# Substitutions in a minibinder against a bacterial VRR-NUC domain-containing protein

The target is a bacterial VRR-NUC domain-containing protein: MNDMAHLDSLTSGDLHEEPIFLVRGPTAIPKSPEIVRQQQFRNLMRAAAPSVMVFANANAGKRNPLLARKEGIRGGVFDMTVAWSERCIAFVEMKGFDKRGHAGELQQNQIDWGNSMHRLGFPVACFFDPVEAIDWLREVGCPIRNMR

The starting binder is: SNSIIKKLIKILMDLAADNSPMRQLVNMLQGAFEDIDEDDEDEKQKLQSILKSLLPKIQKAKAKKKKKKKKKKKKK

Backbone model:
Amino acid sequence: MNDMAHLDSLTSGDLHEEPIFLVRGPTAIPKSPEIVRQQQFRNLMRAAAPSVMVFANANAGKRNPLLARKEGIRGGVFDMTVAWSERCIAFVEMKGFDKRGHAGELQQNQIDWGNSMHRLGFPVACFFDPVEAIDWLREVGCPIRNMR
Amino acid sequence: SNSIIKKLIKILMDLAADNSPMRQLVNMLQGAFEDIDEDDEDEKQKLQSILKSLLPKIQKAKAKKKKKKKKKKKKK
Repeated sequence: MNDMAHLDSLTSGDLHEEPIFLVRGPTAIPKSPEIVRQQQFRNLMRAAAPSVMVFANANAGKRNPLLARKEGIRGGVFDMTVAWSERCIAFVEMKGFDKRGHAGELQQNQIDWGNSMHRLGFPVACFFDPVEAIDWLREVGCPIRNMR
Repeated sequence: SNSIIKKLIKILMDLAADNSPMRQLVNMLQGAFEDIDEDDEDEKQKLQSILKSLLPKIQKAKAKKKKKKKKKKKKK
């Protein structure tokens, strides 16, 4: 059996895959929305890691949907990209709680996309807690200062 | 600046397979580039760095597929 051919068949998607990247469960208190947690993450990175490039779809509020963006969203592309060198890039999905207190879930297209990036060798993870995301990024080599 | 980013996007689009996860990412980044303020060079530099980081990964995946094709040909 060829390991590379076996890996290719696993990505063909005849079954609903589970995440093969790190997924940390919800942190209940406080139950803040996804956008608040994304902003907290970016603020922490700006303060503790000014040399690290954090690129997010946060400025999309001025954009109208285009075919390219709609295709990216339909494809499950994670909303946050973190780069700290020409060869080091990681993908982070941040989840939060809705107004009724329900925890956000990874959709299947996000799982499929994240698994594909993980197989390509990118660090990939999903968090509710911005601090846990920062700790994980430090573990994968991101140059984040120890501020306390 | 703008011209380097546009060239990188074109190269990545030409290398990425249709409907691939990488193609989906590059499409998202192209849309994000269109939303960056014209004078925001810091954000443009972030995008340029991200695009440069993708290039060796997509080239590596393409080389792996080429080796797979050679092995098939050898079995004939």

Every structure described here, and every gain, loss or lack of change in binding, is computed rather than measured.

Step 1. I50A shortens a side chain on the binder's third helix that rests against the target's Phe55, Ala83 and Ile89. Computed binding stays about the same, and the starting design remains the baseline. Ala50 only grazes the target's Met53, Ala83 and Ile89, and binder Ser53 loses its hydrogen bond to the backbone of target Glu86. The contacts do not explain why these losses cost so little.

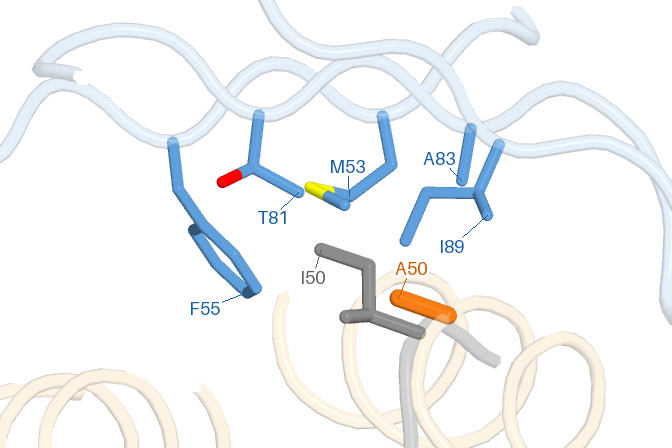
I50A beside target Met53, Phe55, Ala83 and Ile89, with the old side chain gray, the new one orange and target residues blue. Throughout, dashed lines are the polar contacts of just the one model drawn; the text follows the consensus of the predictions, so the two can differ.

Step 2. Q24A replaces a glutamine on the binder's second helix that lies against target Gly75. Predicted affinity rises, and the substitution joins the baseline. Ala24 lightly brushes the target's Glu71, Gly72, Gly75, Val77 and Trp113. Elsewhere, binder Lys57 gains a hydrogen bond to the backbone of target Leu120, while binder Met22 and Ser53 give up interactions. Alanine favors a helix and may fit beside this target loop more easily than a long, flexible glutamine.

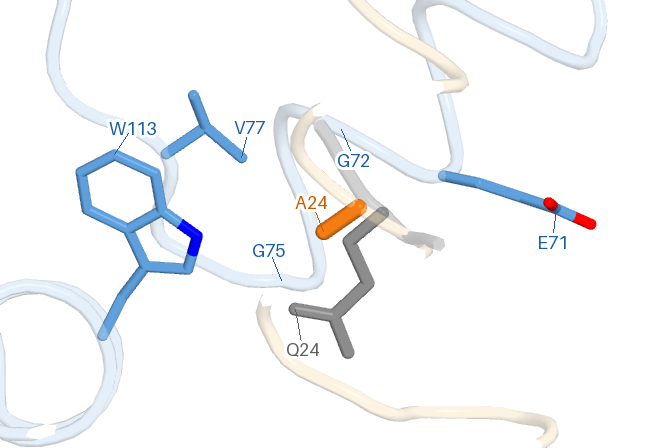
Q24A with target Glu71, Gly72, Gly75, Val77 and Trp113.

Step 3. K64R exchanges one positive residue for another on the binder's third helix, where the lysine has no lasting contact with the target. Predicted binding is essentially unchanged, so Lys64 stays. Arg64 finds no stable partner either, which probably explains the indifference despite some contact changes elsewhere.

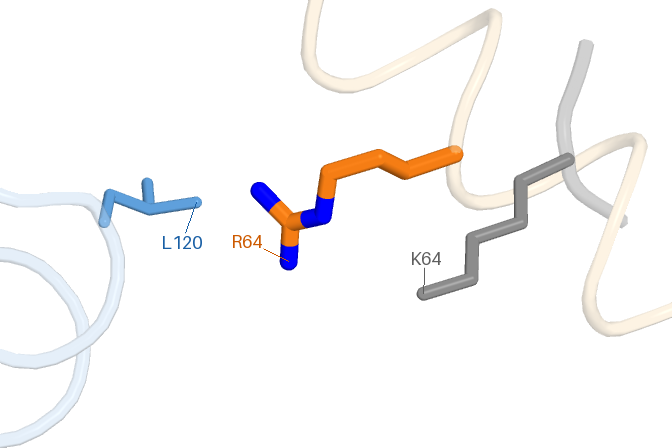
K64R shown with target Leu120.

Step 4. K46I alters a third-helix lysine that leans on target Met53 and hydrogen-bonds to the backbone of target Ser51. The variant is predicted to bind worse and is set aside. It cannot be placed reliably on the target, so its contacts are unknown. An isoleucine side chain has neither lysine's reach nor its hydrogen-bond donor, and either loss could matter.

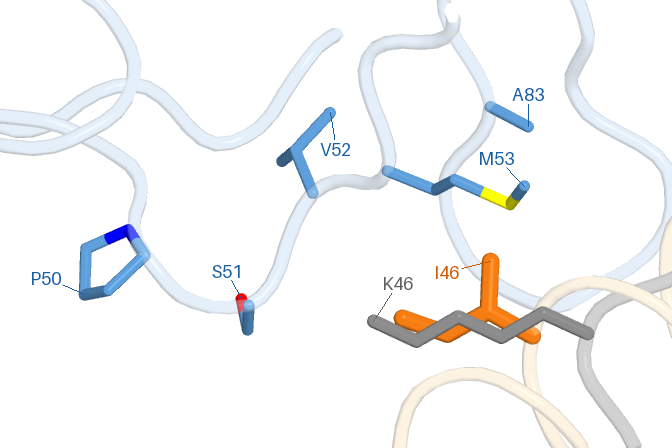
K46I near target Ser51, Val52 and Met53.

Step 5. P21A removes a proline from the binder's second helix, where it touches target Ser116 and hydrogen-bonds through its backbone to target Trp113. Computed binding goes up, and Ala21 is carried forward. The bond to Trp113 survives as the binder shifts position. Binder Met22 now meets target Phe122 and binder Met28 meets target Ile73, although the hydrogen bond from binder Lys57 to target Leu120 is lost. A small side chain may let the helix settle more comfortably.

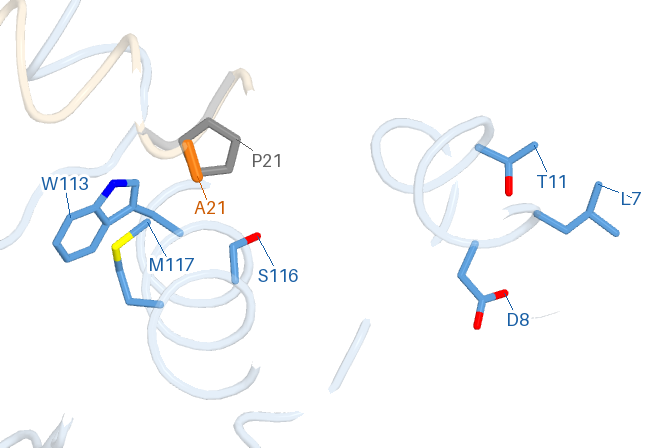
P21A with target residues including Trp113, Ser116 and Met117.

Step 6. A21F puts an aromatic ring at the same binder position, where alanine's backbone bonds to target Trp113. Predicted affinity falls sharply, and the baseline keeps Ala21. No trustworthy bound arrangement emerges. A backbone hydrogen bond requires a close approach, which probably leaves too little room for phenylalanine.

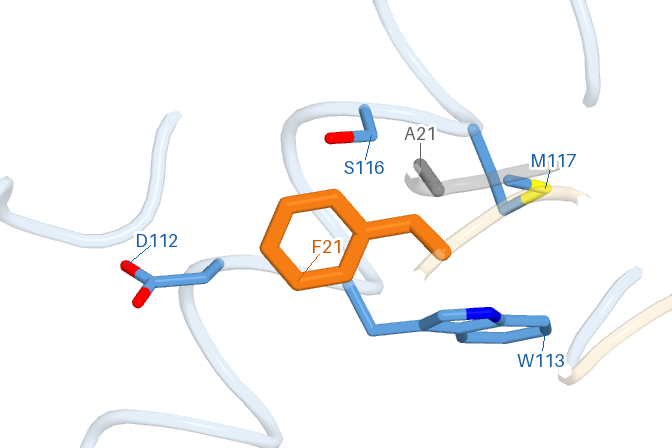
A21F beside target Asp112, Trp113, Ser116 and Met117.

Step 7. M28F+E34D changes two residues of the binder's second helix. Met28 lies against the target's Asn57, Arg69, Gly72, Ile73 and Val77, and Glu34 against target Leu66. The pair is expected to hurt greatly and is dropped. Both new residues keep those partners, though binder Asn27 loses touch with target Ala68. A rigid ring might fit the site poorly, or aspartate might weaken the helix, but the contacts explain little and neither substitution can be blamed alone.

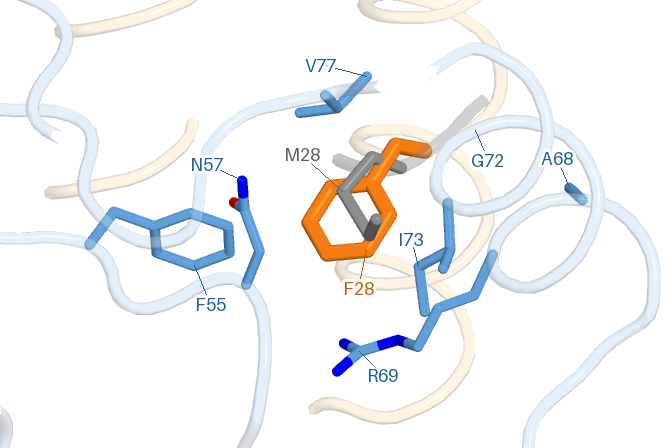
M28F among target Asn57, Arg69, Gly72, Ile73 and Val77.

Step 8. S53I replaces a small polar residue on the binder's third helix that touches target Ile89. Computed binding goes up by a large margin, making this the baseline. Ile53 spreads across the target's Glu86, Arg87 and Ile89. Binder Lys46 also gains a hydrogen bond to the backbone of target Val54, while binder Leu54 loses contact with target Phe122. The likely benefit is more buried nonpolar surface, since even charged residues offer carbon-rich stems for an isoleucine to rest on.

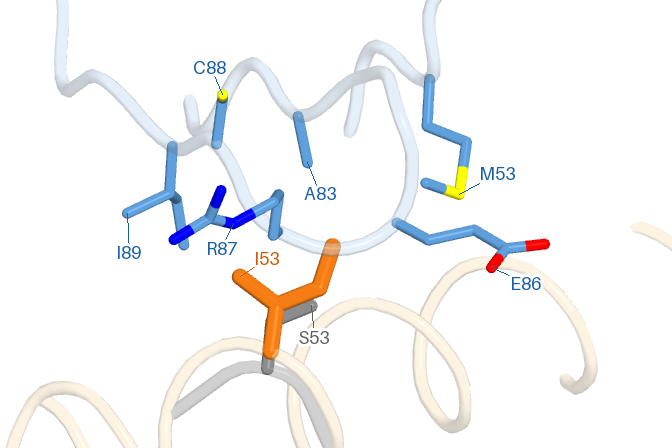
S53I with target Glu86, Arg87, Cys88 and Ile89.

Step 9. L54D places a negative charge at the neighboring binder position, where leucine sits against target Ile89. The design is predicted to bind far worse, so Leu54 remains. Its placement on the target becomes uncertain. Aspartate would probably have to shed water to enter this hydrophobic patch, with little to repay that cost.

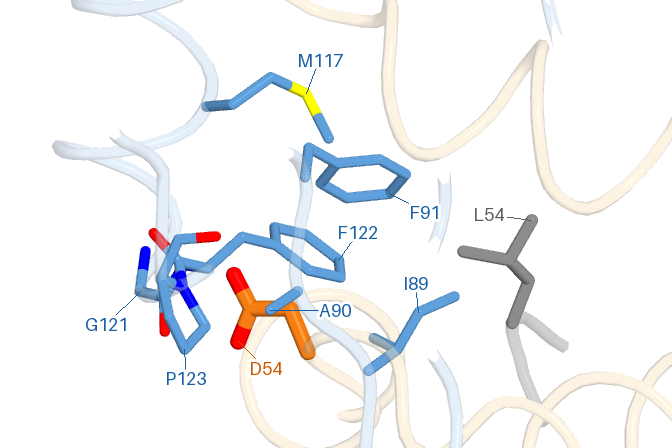
L54D overlaid on the baseline's pose, with target Ile89, Phe91 and Phe122.

Step 10. I50V trims one carbon from binder Ile50, which now contacts the target's Phe55 and Thr81. Predicted affinity falls, and isoleucine is retained. Val50 only skims the target's Phe55, Thr81, Ala83 and Ile89. Binder Lys46 loses its bond to target Val54, although binder Leu54 regains target Phe122. Size alone cannot be the reason, because the still smaller alanine is neutral in step 1. The position may matter more in the changed baseline, or alanine's stronger helix preference may offset lost packing in a way valine cannot.

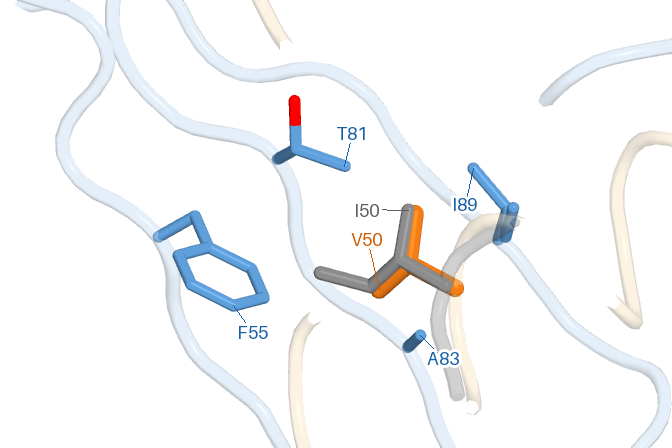
I50V beside target Phe55, Thr81, Ala83 and Ile89.

Step 11. K64R is made again on the current baseline, where binder Lys64 still has no persistent target partner. Computed binding hardly moves, and the substitution is not kept. Arg64 makes only glancing contact with target Leu120, suggesting that it sits at the fringe of the interface.

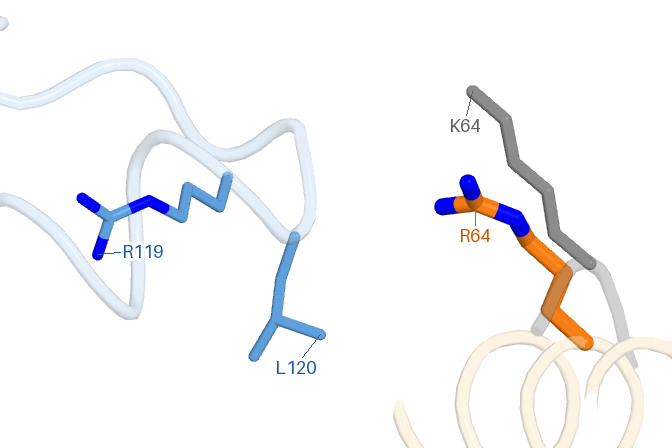
K64R with target Arg119 and Leu120.

Step 12. M22L swaps hydrophobic residues on the binder's second helix, where methionine rests on target Leu120. Predicted affinity holds about level, leaving Met22 in place. Leu22 reaches both Met117 and Leu120 of the target. Binder Ala61 also picks up target Leu120, while binder Ile53 loses target Ile89. Either nonpolar side chain seems adequate here.

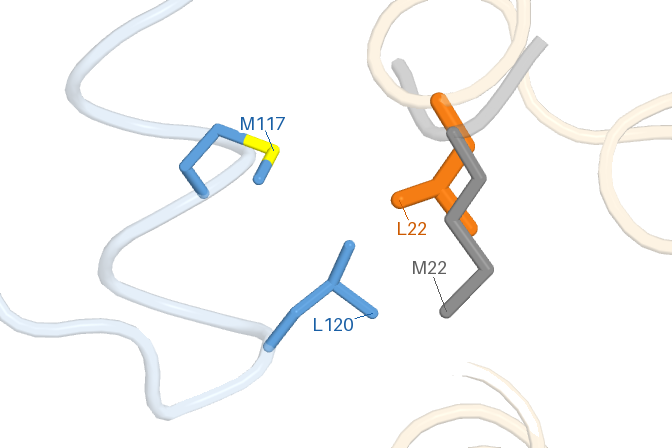
M22L beside target Met117 and Leu120.

Step 13. A32G+E34L alters the binder's second helix, where Ala32 touches target Phe55 and Glu34 touches target Leu66. Computed binding goes down steeply, and both are discarded. There is no dependable model of the bound state. Glycine removes a methyl group from beside Phe55 and tends to loosen helices, while leucine removes a charge. Either could contribute, and this step cannot separate them.

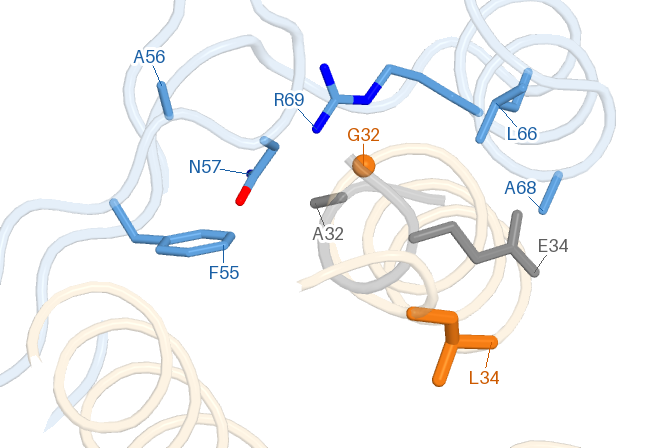
A32G+E34L overlaid on the baseline's pose, with target Phe55, Leu66 and Arg69.

Step 14. L29K introduces a positive charge where a leucine of the binder's second helix meets target Phe55. It is expected to hurt severely and is not adopted. The variant has no well-defined position on the target. The aromatic ring probably needs nonpolar cover here, and burying lysine's charged tip would be costly.

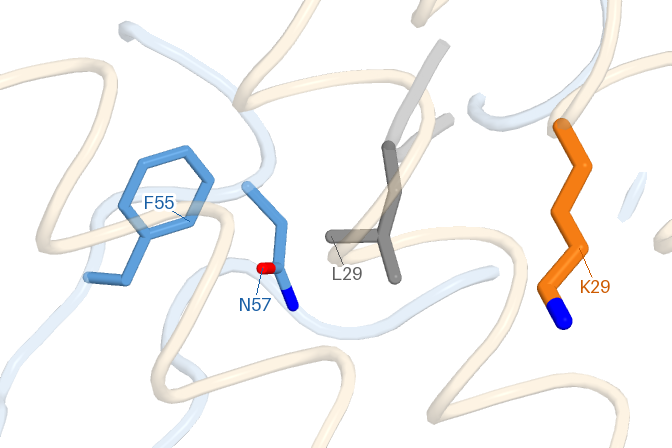
L29K overlaid on the baseline's pose, with target Phe55 and Asn57.

Step 15. M28S+A61I changes both contacting helices. Binder Met28 lies against the target's Asn57, Ala58, Gly72, Ile73 and Val77, while binder Ala61 just reaches target Leu120. The variant is predicted to bind better, and both substitutions enter the baseline. Ser28 keeps target Val77 and hydrogen-bonds to the backbone of target Ala58. Ile61 covers the target's Leu120 and Phe122, and binder Leu54 regains Phe122. Binder Gln30, Glu34 and Asp35 lose contacts, including Asp35's salt bridge to target Arg69. The gain could come from the new hydrogen bond, the added hydrophobic packing or both.

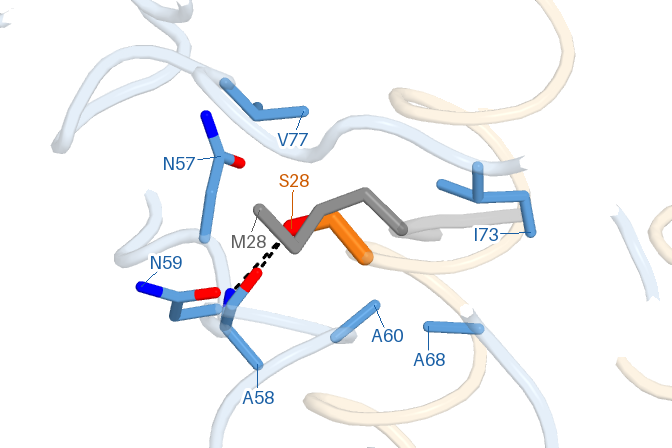
M28S with target Asn57, Ala58, Ile73 and Val77.

Step 16. A21L enlarges binder Ala21, which now touches target Met117 as well as bonding to target Trp113. Predicted affinity falls a long way, so alanine stays. As with phenylalanine, the complex cannot be modelled with confidence. Two differently shaped large residues giving the same result point to a shortage of space.

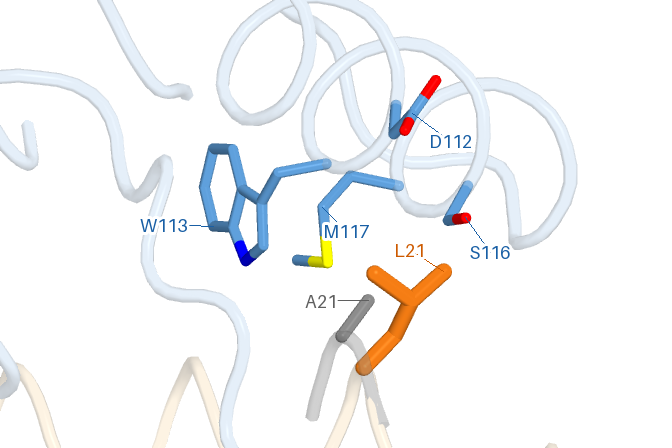
A21L overlaid on the baseline's pose, with target Trp113, Ser116 and Met117.

Step 17. A24D adds a carboxylate where binder Ala24 brushes the target's Ile73, Gly75, Val77 and Trp113. Computed binding is much the same, and Ala24 is kept. Asp24 forms a hydrogen bond to the backbone of target Arg74. A short polar residue apparently fits, but the bond may only repay the cost of taking it out of water.

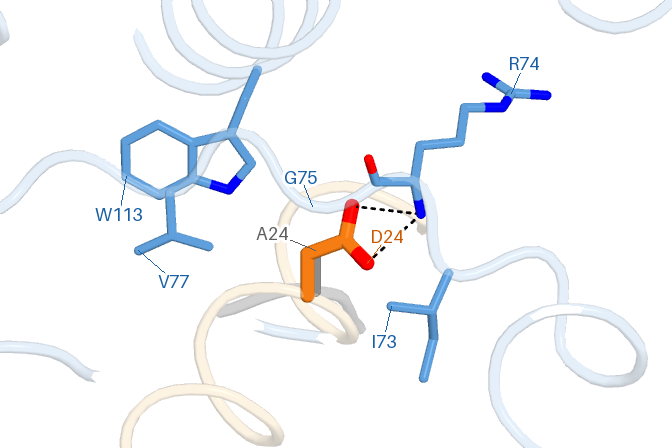
A24D beside target Ile73, Arg74, Gly75, Val77 and Trp113.

Step 18. I36E+L47K puts charges at two binder positions that contact target Phe55, Ile36 in a loop and Leu47 on the third helix. Together they are predicted to make binding far worse, and neither is retained. Glu36 has no lasting target contact, while Lys47 still lies against the ring. Binder Phe33 gains contact with Phe55 and binder Glu43 loses it. A poorer hydrophobic enclosure is the likely cause, though each substitution's share is unknown.

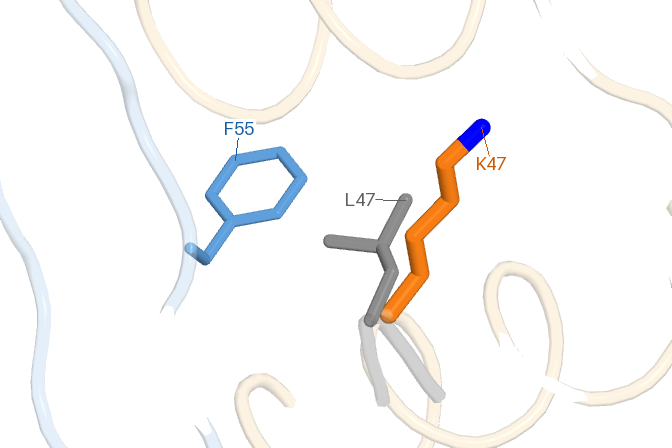
L47K beside target Phe55.

The best design is the baseline from step 15, which carries P21A+Q24A+M28S+S53I+A61I and is predicted to bind far better than the start, with a confidently modelled interface: SNSIIKKLIKILMDLAADNSAMRALVNSLQGAFEDIDEDDEDEKQKLQSILKILLPKIQKIKAKKKKKKKKKKKKK

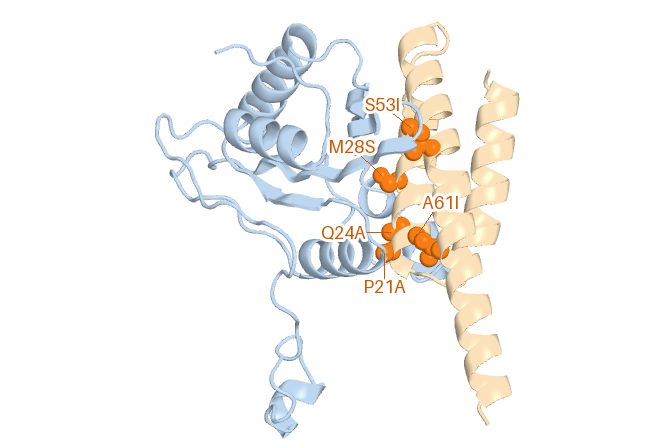
The final complex, with the target pale blue, the binder pale orange and side chains that differ from the start as orange spheres.

The predictions favor a binder that covers two hydrophobic areas of this target. The first is target Phe55, surrounded by the binder's Leu29, Ala32, Ile36, Leu47 and Ile50. The second runs across the target's Ile89, Leu120 and Phe122 and suits sizable nonpolar side chains at binder positions 22, 53, 54 and probably 61. Ile53 gives the clearest single gain. Binder Leu25 adds contact with the target's Phe91 and Trp113, though it is never varied.

Near target Trp113 and the loop around target Gly75, the predictions favor small binder residues: alanine at 21, alanine or aspartate at 24, and serine at 28, the last supported only together with Ile61. At binder position 46 they prefer lysine, which can hydrogen-bond to the target's backbone, over isoleucine. The changes to avoid in the binder are bulk at 21, charge at 29 or 54, valine at 50, and the pairs M28F+E34D, A32G+E34L and I36E+L47K.